Researcher: The target is a 4-vinyl reductase (4VR) domain-containing protein from Archangium, with this sequence: MLSQLNPNQGRSALDFKREIKMKTPREQLVPGHFQVLGANLQIVIDGFGSFTLIANKILLEEGLGADDGTGAVKFGAGAWYPLERWLTALERIGNEFGQVLLFQSGMTTPKNAVFPPTVTDVHSALKCIDIAYHMNHAVRGESMFSPTTGEMREGIGHYSYSHTPGKNLVTMESTTPYPCDFDRGIIIAMAQRFQPTATILHDATKPCRKRGGASCAYHIAWK

The starting design is a 65-residue minibinder: MRKLVYRLLGPIPGTDEWLEASSLDELRRKARRALKEAGLSYASDDSDSAVDDLELFVRKFPSDR

Where do they meet?

Modeller: The site spans target strand residues T199, I200, L201, H219 and A221, nearby loops, and helix residues including F103, R184 and I188. The binder meets it with loops and two helices. All structures and binding effects here are computed estimates, untested by experiment.

Researcher: The first round is D53F, in the binder's second helix. How does it fare?

Modeller: It scores far below the starting design. D53 forms a salt bridge with target R184, though it also lies near the like-charged target D181. Phenylalanine cannot pair with arginine, which may be why the variant has no reliable placement.

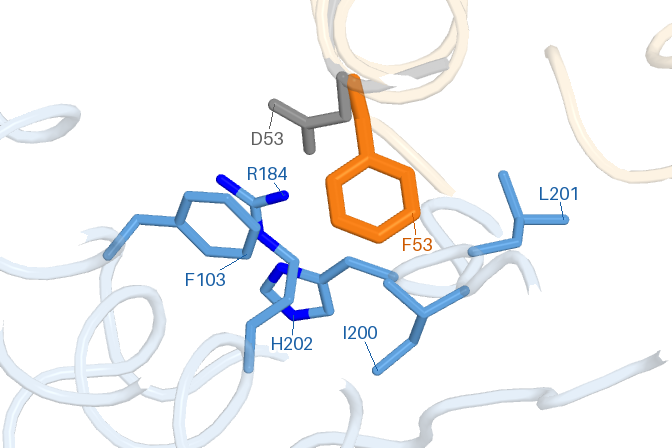
D53F overlaid on the earlier pose, with the old side chain gray, the new one orange, and target residues including F103 and R184 blue. Throughout, dashed lines are the polar contacts of just the one model drawn; some don't hold up in repeat predictions, and the text doesn't count them.

Researcher: What about P13K, in a binder loop?

Modeller: It is predicted to bind much more weakly. P13 rests against target T199, I200, L201, H219 and A221, whereas the lysine variant cannot be placed with confidence. A compact, rigid ring probably suits this strand surface better than a long, charged chain.

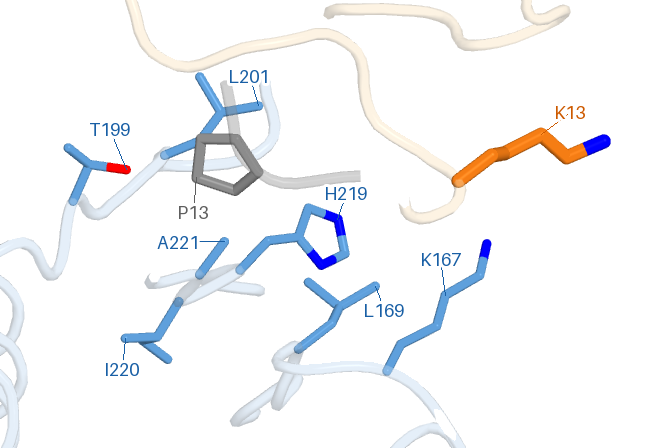
P13K overlaid on the earlier pose, near target T199, L201, H219 and A221.

Researcher: And L40F, in the loop between the helices?

Modeller: That is expected to be a weaker binder. L40 makes a hydrophobic contact with target L201, and the variant's docking is uncertain. Phenylalanine is also hydrophobic, so size or shape is the likely problem.

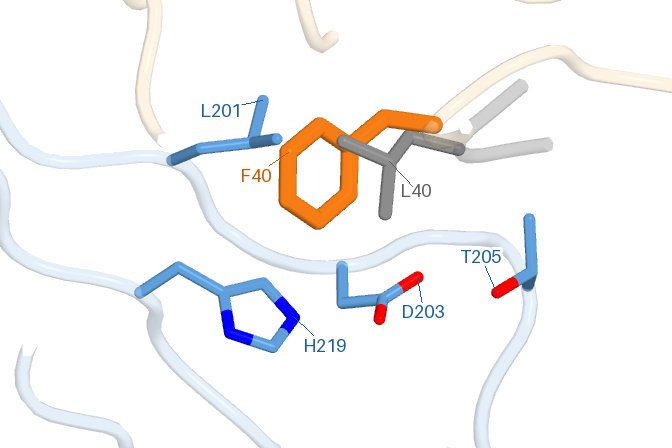
L40F beside target L201, D203, T205 and H219.

Researcher: What does the loop mutation P11M do?

Modeller: It scores far below the incumbent, still the starting design. P11 lies against target A221, W222 and K223, and its backbone hydrogen-bonds to target T199. No dependable arrangement emerges with methionine, perhaps because proline holds the loop in shape for those contacts.

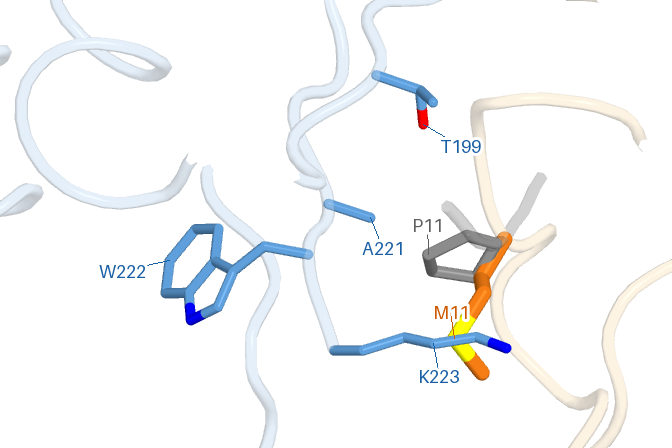
P11M overlaid on the earlier pose, with target T199, A221, W222 and K223.

Researcher: How about S41E, between the helices?

Modeller: It scores about level with the incumbent and is not kept. Serine and glutamate both only graze target T205, so the added charge seems to find no partner.

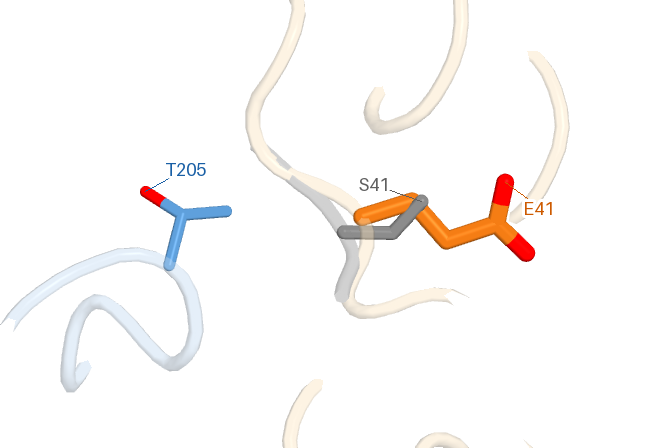
S41E beside target T205.

Researcher: And L54Y, in the second helix?

Modeller: Much weaker binding is predicted. L54 only brushes target I200, yet the tyrosine variant has no clear position on the target. That light contact explains little; the larger ring might disturb how the helix sits.

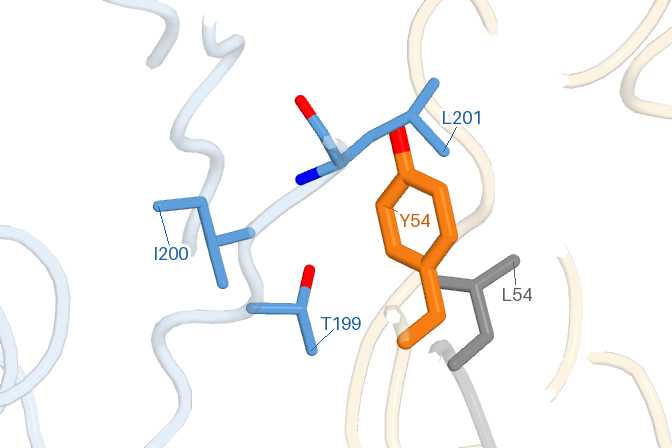
L54Y overlaid on the earlier pose, near target T199, I200 and L201.

Researcher: Back at binder position 53, what does D53L give?

Modeller: It is expected to be a far weaker binder, and its placement is unresolved. Leucine, like phenylalanine, gives up the salt bridge to target R184. Both results suggest that this pairing outweighs any repulsion from target D181.

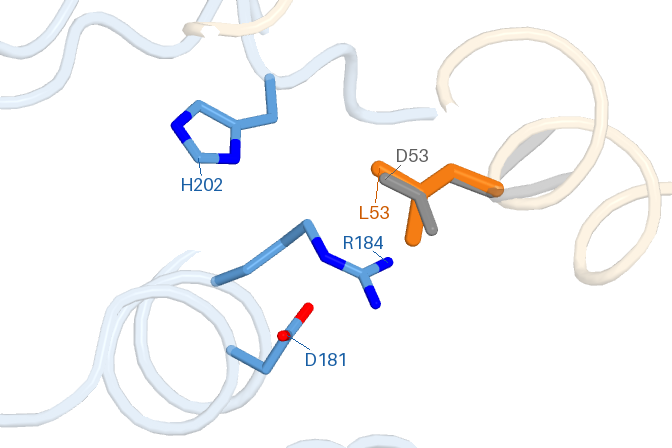
D53L overlaid on the earlier pose, with target D181, R184 and H202.

Researcher: What happens with the loop mutation L9F?

Modeller: It scores below the incumbent. L9 makes only glancing contact with target T197, and the variant yields no trustworthy complex. The aromatic ring may fit poorly, but the contacts do not settle the cause.

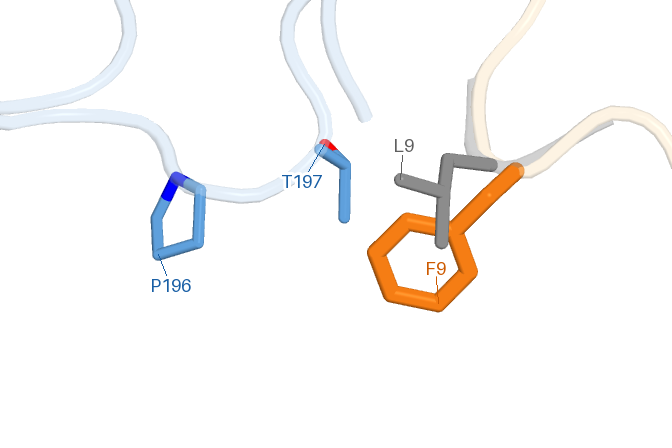
L9F near target P196 and T197.

Researcher: And S41I?

Modeller: This one is predicted to bind more tightly and becomes the incumbent. Where serine skims target T205, isoleucine skims both A204 and T205. Since glutamate makes no difference, a branched, nonpolar side chain may suit this target loop, although such faint contacts are thin evidence.

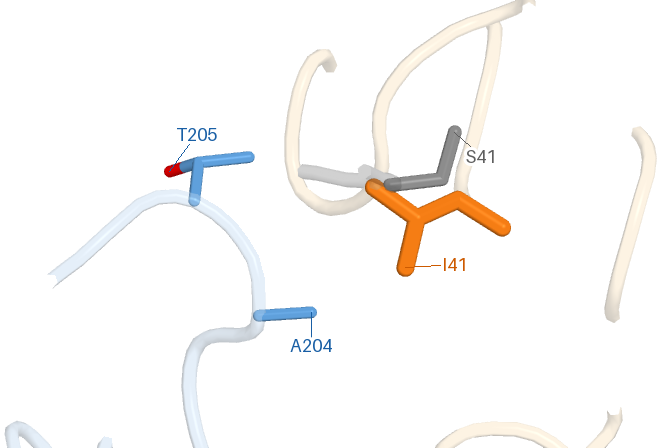
S41I beside target A204 and T205.

Researcher: With I41 in place, what does the loop mutation W18I do?

Modeller: It scores above the incumbent and is carried forward. Isoleucine keeps tryptophan's contact with target K223. Elsewhere, binder D16 gains a backbone hydrogen bond to that lysine, and binder L40 reaches target H219. The smaller side chain may let the loop settle differently.

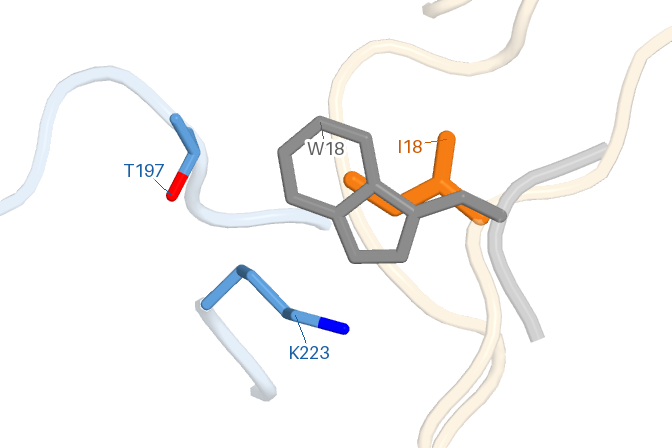
W18I with target T197 and K223.

Researcher: How does G39T, between the helices, compare?

Modeller: It is predicted to bind far more weakly than the S41I+W18I incumbent. G39 scarcely meets target T205, yet threonine leaves the binding mode uncertain. Glycine may allow a backbone turn that a branched residue resists.

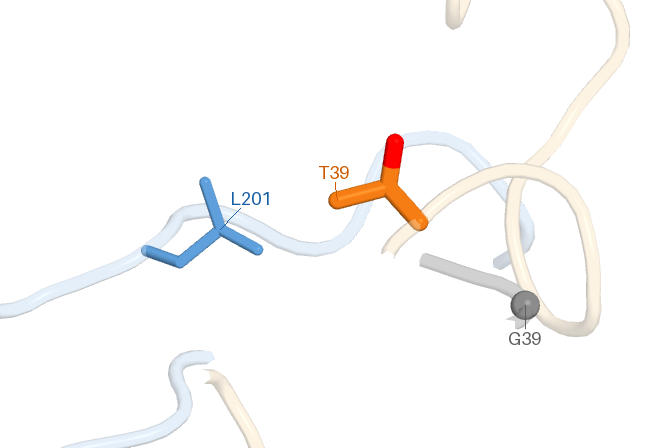
G39T overlaid on the earlier pose, near target L201.

Researcher: What about L35Q, in the first helix?

Modeller: A much weaker binder is expected. L35 sits against target L201, and no convincing fit appears with glutamine. A polar amide is probably a poor partner for that hydrophobic side chain.

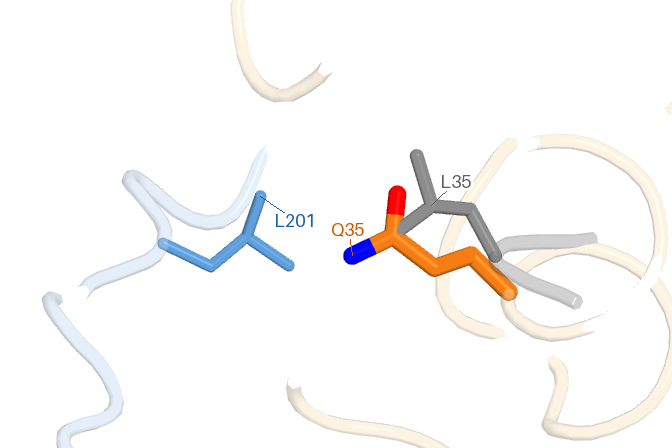
L35Q overlaid on the earlier pose, beside target L201.

Researcher: And F57W, in the second helix?

Modeller: It scores far below the incumbent. F57 nestles against target I188, T199 and I200, while the tryptophan variant cannot be reliably positioned. Both are aromatic, so the patch may simply lack room for the larger ring system.

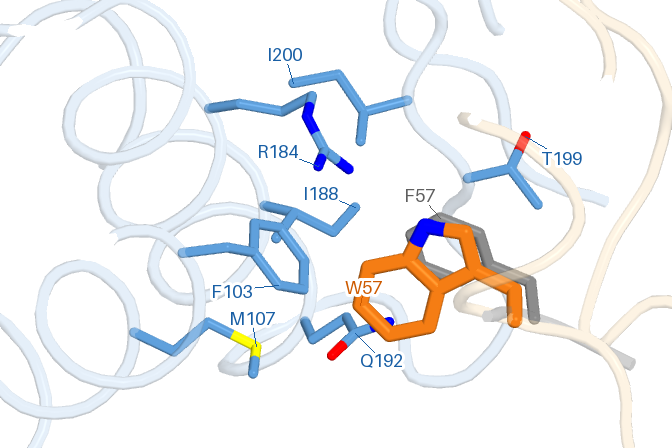
F57W among target residues including F103, I188, T199 and I200.

Researcher: What comes of S44D, between the helices?

Modeller: It is expected to be a stronger binder and joins the incumbent. Neither serine nor aspartate touches the target steadily. Binder P13 regains contact with target T199 and I200 and adds I220, while the contacts that binder D16 and L40 gain with W18I disappear. The effect looks indirect, perhaps through loop shape or charge; the contacts leave the mechanism open.

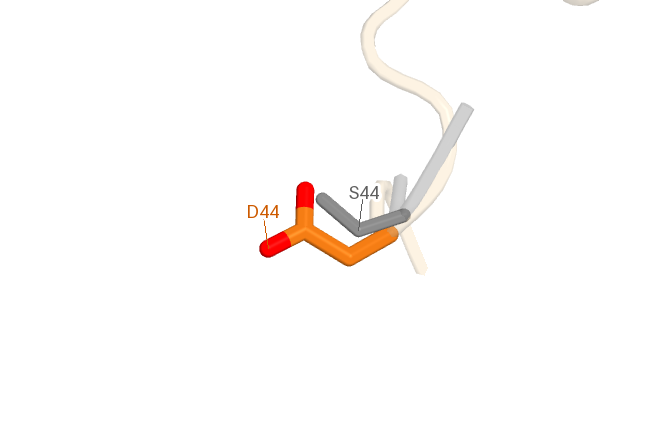
S44D, with no target residue close enough to be drawn.

Researcher: On that background, how does P11V do?

Modeller: It is predicted to bind much more weakly. Proline still supplies the backbone hydrogen bond to target T199 and contacts with A221, W222 and K223; valine gives no credible docking. With both a long and a compact hydrophobic replacement scoring poorly, proline's backbone constraint seems to be what matters.

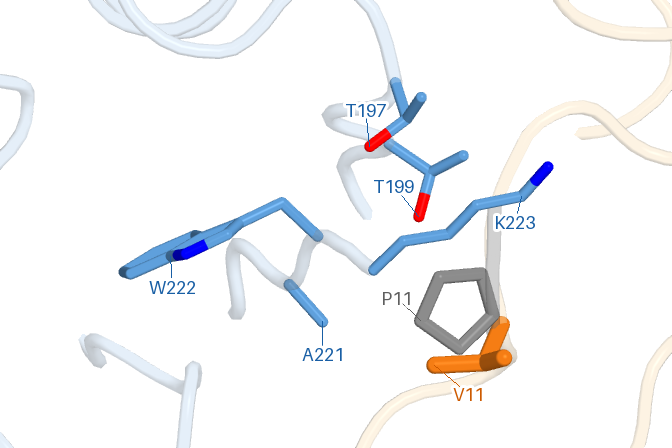
P11V overlaid on the earlier pose, near target T199, A221, W222 and K223.

Researcher: And L9G?

Modeller: It scores far below the incumbent, in which L9 now rests against target T197. Glycine only grazes target T197 and T199. Binder P13 loses target T199, I200 and I220, although binder L40 recovers target H219. Taken with L9F, this suggests that a medium-sized aliphatic side chain helps seat the loop.

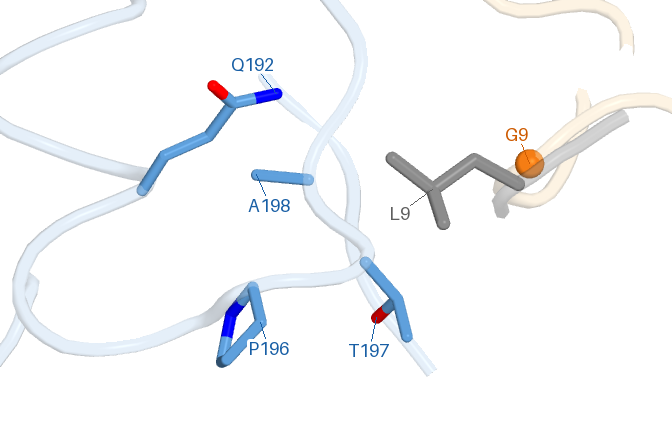
L9G near target Q192, P196, T197 and A198.

Researcher: Which design ranks highest overall?

Modeller: S41I+W18I+S44D scores far above the start and has a confidently predicted interface. In it, binder Y42 also hydrogen-bonds to the backbone of target T205, and binder L54 leans on target L201. Its sequence is: MRKLVYRLLGPIPGTDEILEASSLDELRRKARRALKEAGLIYADDDSDSAVDDLELFVRKFPSDR

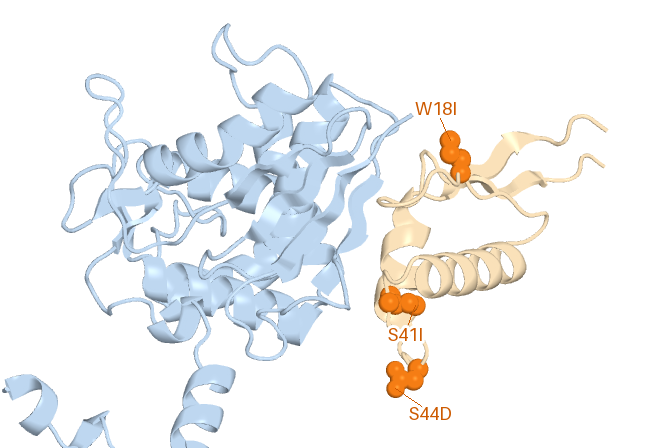
The final complex, with the target pale blue, the binder pale orange, and the side chains changed by S41I+W18I+S44D as orange spheres.

Researcher: So what does this target want from a binder?

Modeller: The predictions favor closely fitted nonpolar contacts along the target's strands. On the binder, that means prolines at 11 and 13, leucines at 35, 40 and 54 around target L201, and phenylalanine at 57 against target I188 and I200. They also favor aspartate at 53 to pair with target R184. Binder Y42 and L56 meet target T205 and F103 respectively, but no round varies them.

Elsewhere in the binder's loops, the preferred residues are leucine at 9, isoleucine at 18 and 41, glycine at 39 and aspartate at 44. The predictions argue against replacing the prolines or that glycine, trading the salt bridge for a hydrophobic group, making 35 polar, removing the side chain at 9, or putting larger aromatics at 9, 40, 54 or 57.